Recognition of MotE by a helical minibinder

A binder for this site on MotE, a flagellar motility protein from Persephonella, faced a mixed chemical problem. The largely helical surface set nonpolar side chains among lysines, carboxylates and hydroxyl groups. Covering nonpolar surface generally favors association, whereas taking water from a polar group carries a cost unless a new partner replaces it. All structures here were computed rather than measured, and every effect on binding is likewise a prediction.

Target sequence: MRFLIGNVSLLLLFSIAKGETNTVSPSKLEIDREIKRLEKLREEIKNLISKNQKLLKKIEEEKKKLAEERKKFEEELKKIEKERYKKLAKVFEKAVDEDPELAAERISKMDPVKAAYIVYNMKESKAGVLMDYVDPKQASKIVKIISQIKKRNKN

Starting binder: SGGSSEEDAVARRALLAAIDEAEAAIRKINETVRAGRPIPQADRETFDAAAARYFDEVEKFPAEGDLPVRRRMQKVFKGALGVLFAIDDE

Structure prediction before any mutation:
């Protein structure tokens, strides 16, 4: 292990600094002090490793908790979006009852994906009446998107 | 050949064939639903394929000014929508 070799080099430098030559070895007392110092450092490193392992475990637990909270939040956003389209569908059901030709004009002018989600959430009878007034080309786009949405949900 | 009327005649025949196929697929599913039976997967796949071809043919040739064909187209996509609602209930 390199730390033991490095400490022996320190002891050799200590002997040179004292003006002693190859007849000088660090005293048994000086060697014992360095060994105890190394043991203390090893114990401190061991404690730091243990502390770091505990911190890593805590970080892993917090990451798992955050992932669970993110998933729950994403599910809540999906529910809110679904409820928004259910509310919009109810508005269009009423609009169909009052003026189906105007309702069809409004659905035809909006983004086809939004139109598909609205029609998808309408009662079948109301959706049918609405689509009677939509131009066949535009109606085809809307129904095609509904079919794609349903295919995606089944996978 | 090369005239736009010949291309329109070909496109019109393709649309009418797609209408026929979609009507047949819709009718079969409606009969199953009316009988209270679950819709077979093969019939769902037949409907999906027929509907996809129908949507493609309508985009190519929307039969503008052809009221009899446009009435059939109206019935097809209304029927397709009804099938999509029926599948959702299963």
């Amino acid at each position: 292990m390199r730390f033991l070799i490095g400490n022996v080099s320190l002891l050799l430098l200590f002997s040179i600094a004292k003006g002693e030559t190859n007849t000088v070895s660090p005293s048994k007392l000086e060697i014992d002090r360095e060994i105890k110092r190394l043991e203390k450092l090893r114990e401190e490193i061991k404690n730091l490793i243990s502390k770091n392992q505990k911190l890593l475990k805590k970080i892993e637990e917090e990451k798992k908790k955050l992932a669970e909270e993110r998933k729950k939040f994403e599910e809540e956003l999906k529910k809110i979006e679904k409820e928004r389209y259910k509310k919009l569908a109810k508005v269009f059901e009423k609009a169909v009852d009052e003026d189906p030709e105007l309702a069809a004009e409004r659905i035809s002018k909006m983004d086809p994906v939004k139109a598909a989600y609205i029609v998808y959430n309408m009662k079948e009878s109301k959706a049918g009446v609405l689509m009677d007034y939509v131009d066949p080309k535009q109606a085809s786009k809307i129904v095609k998107i509904i079919s794609q949405i349903k295919k995606r949900n089944k996978n | 050949s090369g005239g736009s009327s010949e291309e329109d005649a070909v496109a019109r025949r393709a649309l009418l064939a797609a209408i026929d196929e979609a009507e047949a697929a819709i009718r079969k599913i409606n009969e199953t639903v009316r009988a209270g039976r679950p819709i077979p997967q093969a019939d769902r796949e037949t409907f999906d394929a027929a509907a996809a071809r129908y949507f493609d043919e309508v985009e190519k040739f929307p039969a503008e000014g052809d009221l009899p064909v446009r009435r059939r187209m109206q019935k097809v996509f209304k029927g397709a929508l009804g099938v999509l609602f029926a599948i959702d209930d299963e």

The binder had 90 residues, so every higher residue number below belongs to the target. Each step was compared with the baseline, the best design up to that point.

1. Versus the baseline, mutating leucine 84 to glycine was predicted to weaken binding. From helix 3, Leu84 had rested against target Ile146, Ser147 and Lys150, with a backbone hydrogen bond to Lys150. The variant could not be placed reliably on the target. Glycine removes the nonpolar side chain and loosens helices, and either effect may have mattered. Leucine stayed.

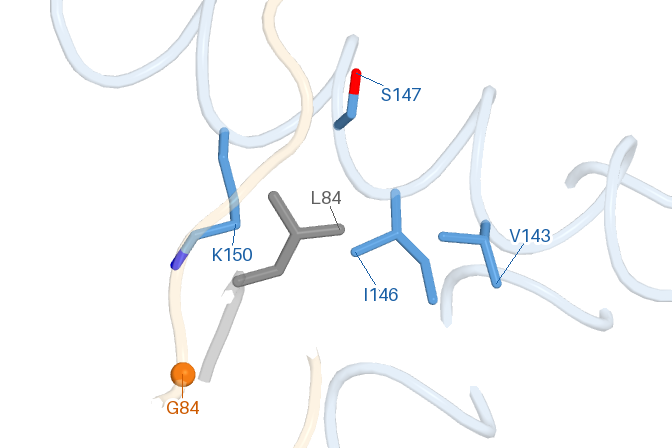
Leucine 84 to glycine, overlaid on the earlier pose, with the old residue gray, the new one orange, and target Val143, Ile146, Ser147 and Lys150 blue. The close-ups each come from a single predicted structure, whose polar contacts are dashed; the text follows the consensus of the predictions, so the two can differ.

2. What phenylalanine 85 to isoleucine did to predicted binding was reduce it. The ring, on helix 3, had lain against target Glu124 and Ala127, and without it the model found no dependable binding arrangement. A shorter, branched side chain probably covered this patch less well than a flat ring. The mutation was dropped.

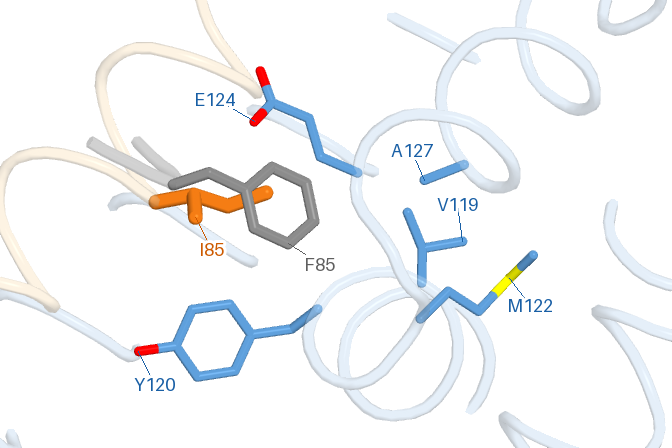
Phenylalanine 85 to isoleucine, with target Val119, Tyr120, Glu124 and Ala127.

3. Glycine 79 to aspartate could be called about neutral for predicted binding. Neither residue made a lasting target contact from this helix 3 position, which may explain why the charge was tolerated. Elsewhere, binder Pro62 lost its packing with target Lys137, as did Lys78 with Asp132. The baseline was unchanged.

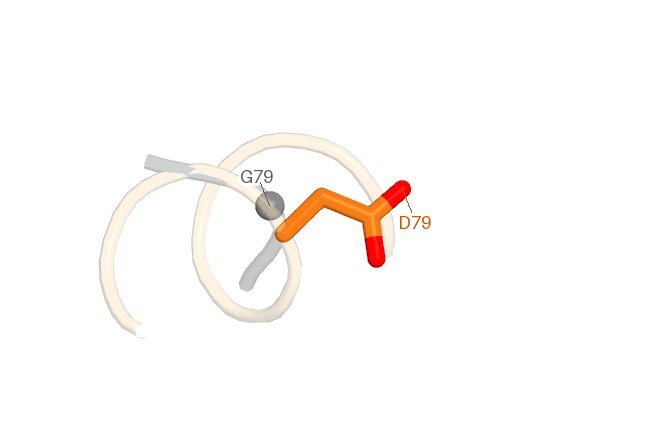
Glycine 79 to aspartate, with no target residue near enough to be drawn.

4. When valine 58 to leucine and leucine 81 to isoleucine were introduced together, the computed verdict was impairment. Val58, on helix 2, had only grazed target Pro136, Lys137 and Ser140, while Leu81, on helix 3, had fitted against Val119 and Ala127. The variant's placement was uncertain. Both mutations preserved nonpolar character, suggesting a problem of shape, but neither could be blamed alone. Both were discarded.

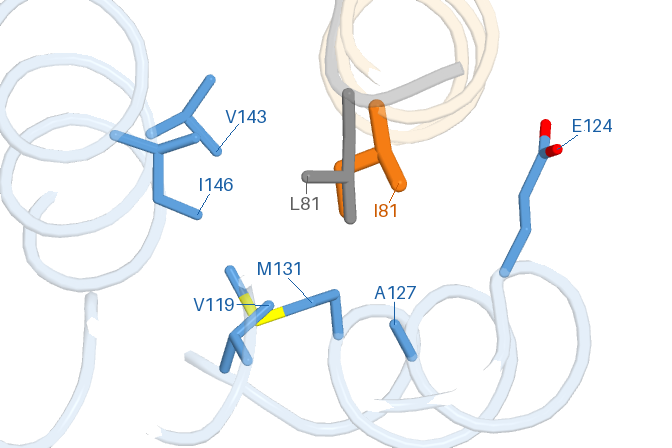
Leucine 81 to isoleucine, overlaid on the earlier pose, with target Val119, Ala127, Met131, Val143 and Ile146.

5. The leucine 81 to tyrosine variant, set against the baseline, was a weaker binder in the model. Leucine had met target Val119 and Ala127, but no trustworthy complex emerged for tyrosine. Its bulky ring and polar hydroxyl plausibly suited that nonpolar patch poorly. Leu81 was retained.

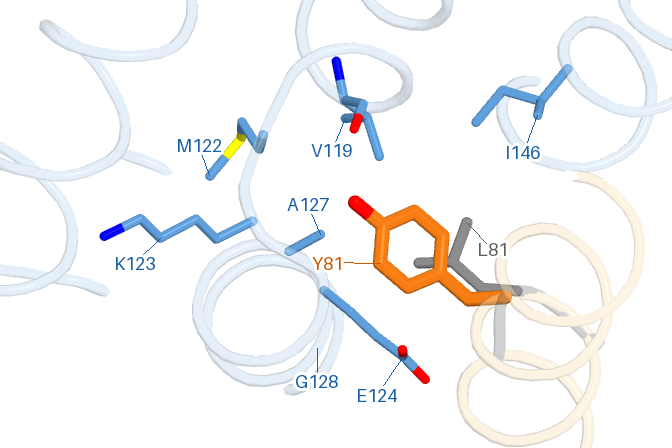
Leucine 81 to tyrosine, overlaid on the earlier pose, with target Val119, Glu124, Ala127, Gly128 and Ile146.

6. Versus the baseline, the isoleucine 87 to tyrosine variant was predicted to bind about equally well. Ile87, on helix 3, had leaned on target Lys150, whereas tyrosine merely brushed Lys154. Binder Asp88 also lost its hydrogen bond and packing with Tyr120, and Gln74 its packing with Asp132. These losses left the even result unexplained, and the mutation was not kept.

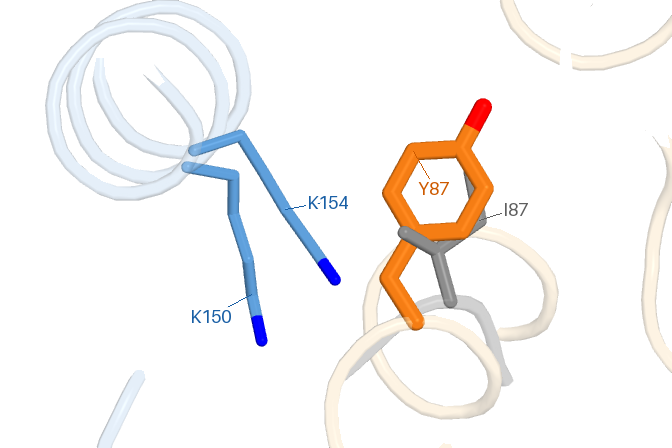
Isoleucine 87 to tyrosine, with target Lys150 and Lys154.

7. What aspartate 48 to serine did to predicted binding was improve it greatly. The aspartate, on helix 2, had no steady partner, whereas serine formed a hydrogen bond with target Lys151. Binder Tyr54 gained packing and a hydrogen bond with Ser140, while Gln74 lost its packing with Asp132. A small neutral hydroxyl may have met the lysine with better geometry, and at a lower cost in displaced water, than a carboxylate could. This variant became the baseline.

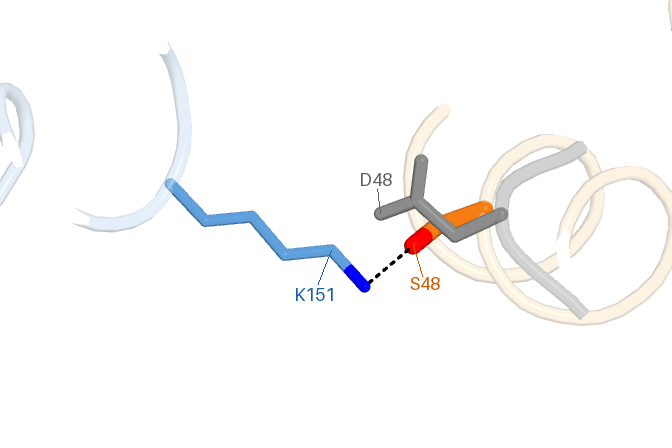
Aspartate 48 to serine, with target Lys151.

8. Phenylalanine 77 to asparagine could be called a winner for predicted binding. The ring, on helix 3, had contacted target Met131, Pro136 and Ala139. Asparagine instead hydrogen-bonded to the Pro136 backbone and sat against Ala139 and Ser140. Binder Phe61 and Met73 gained contacts with Lys137, and Leu81 with Ala127, while Pro62 left Lys137 and Tyr54 lost its hold on Ser140. Satisfying a backbone carbonyl may have outweighed the lost nonpolar surface, although the surrounding shifts could also have contributed. Asn77 was carried forward.

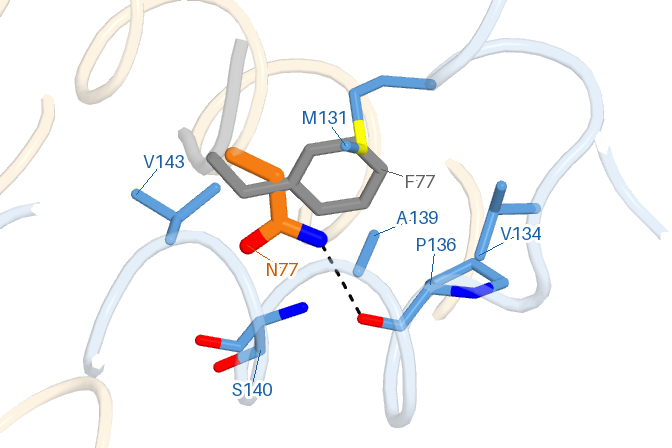
Phenylalanine 77 to asparagine, with target Met131, Pro136, Ala139 and Ser140.

9. When phenylalanine 61 to tyrosine was introduced, the computed verdict was essentially no change. This loop residue lost its backbone hydrogen bond to target Lys137 and found no other steady partner, and binder Met73 also parted from Lys137. Those contacts apparently contributed little. Phenylalanine stayed.

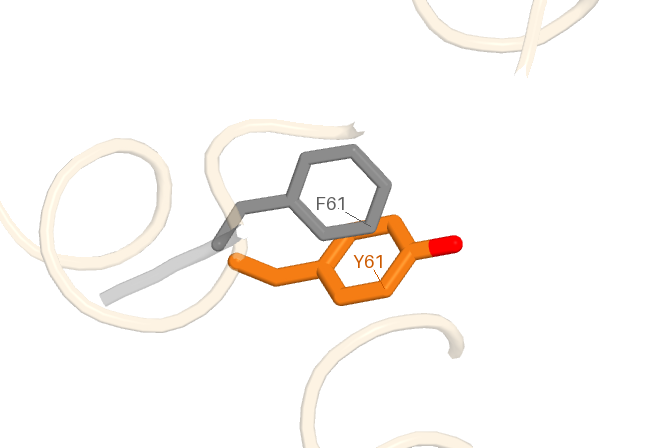
Phenylalanine 61 to tyrosine, with no target residue close enough to appear.

10. The variant combining glutamate 59 to aspartate with aspartate 88 to serine, set against the baseline, was a roughly equivalent binder in the model. On helix 2, the shorter acid preserved the salt bridge to target Lys144. On helix 3, serine kept the hydrogen bond to Tyr120 but gave up packing there and the salt bridge to Lys150. The Phe61 backbone bond to Lys137 also disappeared. The surviving polar contacts may have sufficed, though opposing effects could not be excluded. Neither mutation was adopted.

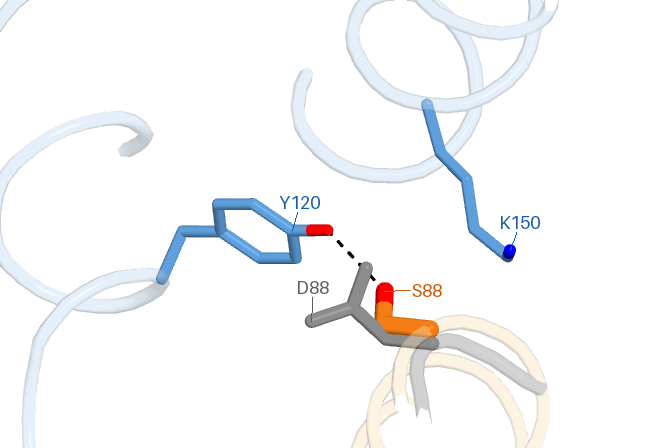
Aspartate 88 to serine, with target Tyr120 and Lys150.

11. Versus the baseline, the valine 58 to tyrosine variant was predicted to bind far worse. Valine by now sat against target Lys137 and Ser140. Tyrosine kept both contacts and added a hydrogen bond to the Lys141 backbone, while binder Tyr54 and Asn77 gained hydrogen bonds to Ser140. However, Phe55 lost Ser140, and Phe61 and Met73 lost Lys137. The large ring may have disturbed neighboring packing by more than the new bonds could repay. Valine was retained.

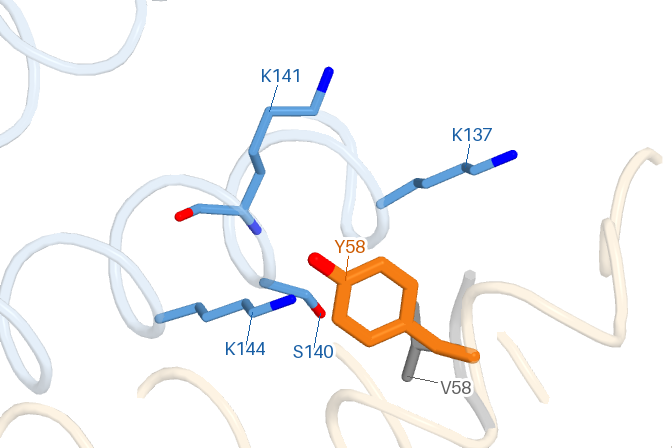
Valine 58 to tyrosine, with target Lys137, Ser140, Lys141 and Lys144.

12. What tyrosine 54 to threonine and phenylalanine 85 to isoleucine together did to predicted binding was reduce it. On helix 2, position 54 lost its faint contact with target Ser140. Ile85 touched Tyr120 and Glu124 but missed Ala127, which phenylalanine had reached. The result agreed with step 2, where isoleucine alone was unfavorable, but the share due to threonine remained unknown. Both were dropped.

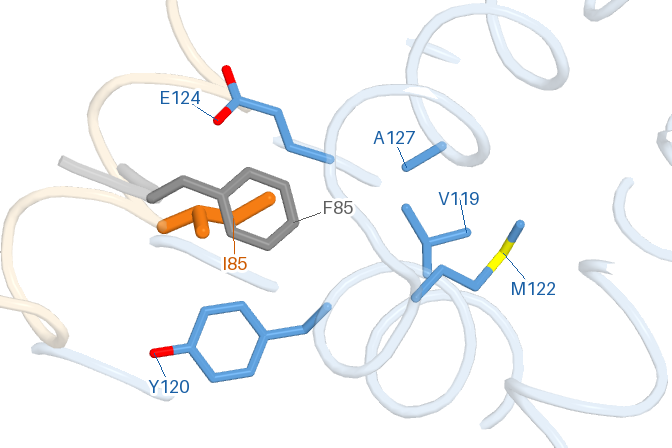
Phenylalanine 85 to isoleucine, with target Val119, Tyr120, Met122, Glu124 and Ala127.

13. Aspartate 56 to serine together with aspartate 89 to arginine could be called a winning pair for predicted binding. Asp56, on helix 2, had scarcely reached target Lys144, and serine had no steady partner. On helix 3, Arg89 formed a salt bridge with Glu124 where aspartate had made no lasting contact. Binder Arg44 was no longer close to the like charge of Lys154, and Pro62 replaced Phe61 and Met73 at Lys137. Better charge pairing was a plausible cause, but neither mutation was tested alone. Both entered the baseline.

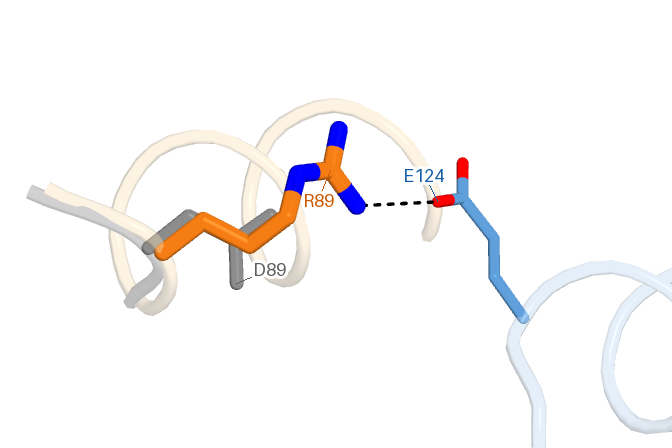
Aspartate 89 to arginine, with target Glu124.

14. When arginine 70 to glutamine was introduced, the computed verdict was little or no change. This helix 3 position lost its salt bridge to target Asp135 but still lay against Pro136. The ion pair perhaps added little because water competes well for charged groups. Arginine stayed.

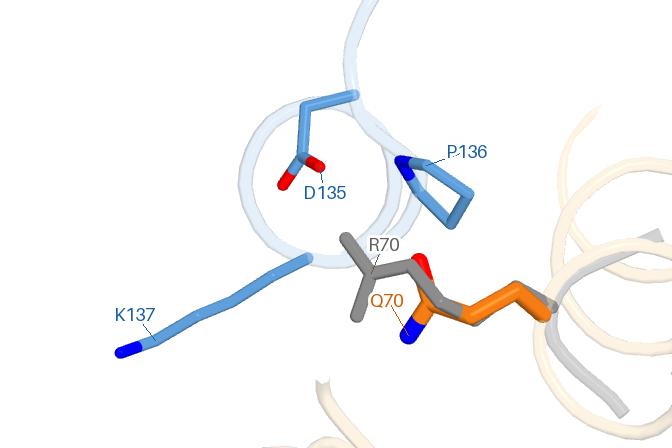
Arginine 70 to glutamine, with target Asp135, Pro136 and Lys137.

15. The phenylalanine 85 to tryptophan variant, set against the baseline, was predicted to be a comparable binder. Both rings covered target Tyr120, Glu124 and Ala127, and tryptophan added a hydrogen bond to the Tyr120 backbone. Binder Tyr54 gained packing with Ser140, but Leu81 lost Val119 and Ala127, so gains and losses may have cancelled. Phenylalanine was kept.

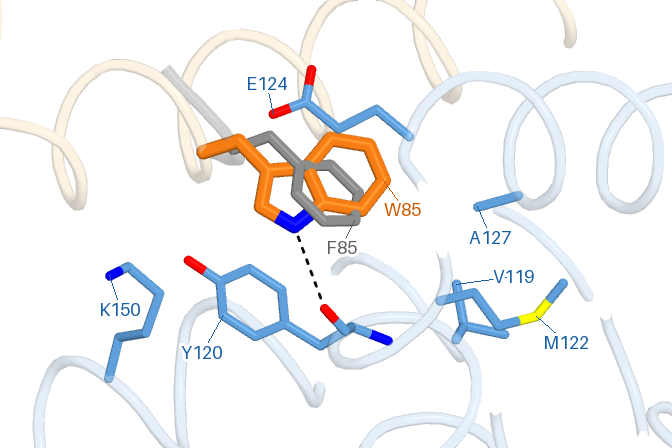
Phenylalanine 85 to tryptophan, with target Val119, Tyr120, Glu124 and Ala127.

The best design overall was that of step 13, which differed from the start by Ser48, Ser56, Asn77 and Arg89. It was predicted to bind far better than the starting binder, and its interface was modeled with confidence.

Final sequence: SGGSSEEDAVARRALLAAIDEAEAAIRKINETVRAGRPIPQADRETFSAAAARYFSEVEKFPAEGDLPVRRRMQKVNKGALGVLFAIDRE

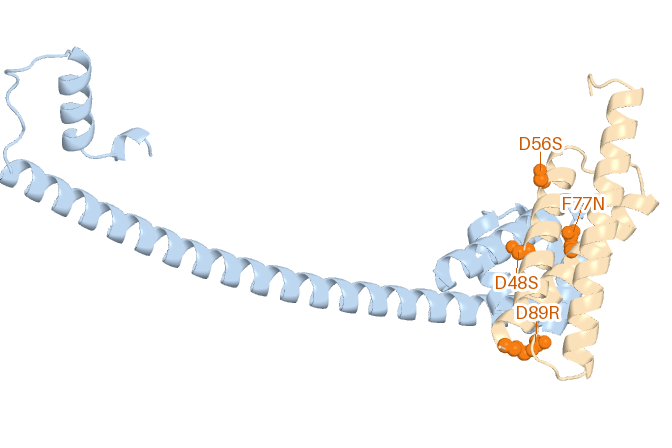
The whole final complex, with the target pale blue, the binder pale orange, and side chains that differ from the start as orange spheres.

The predictions favored a nonpolar ridge on binder helix 3: leucine at 81 against target Val119 and Ala127, leucine at 84 against Ile146, Ser147 and Lys150, and an aromatic ring at 85. On helix 2, Phe55 covered Ser140, Val143 and Lys144, though it was never varied, and a compact valine suited position 58.

Around this packing, the predictions favored serine at 48 for target Lys151, asparagine at 77 for the Pro136 backbone, and arginine at 89 facing Glu124, tested only together with Ser56. Binder positions 59, 61, 70, 79, 87 and 88 tolerated the mutations tried. The changes to avoid were glycine at 84, isoleucine at 85, tyrosine at 58 or 81, and the pairing of Leu58 with Ile81.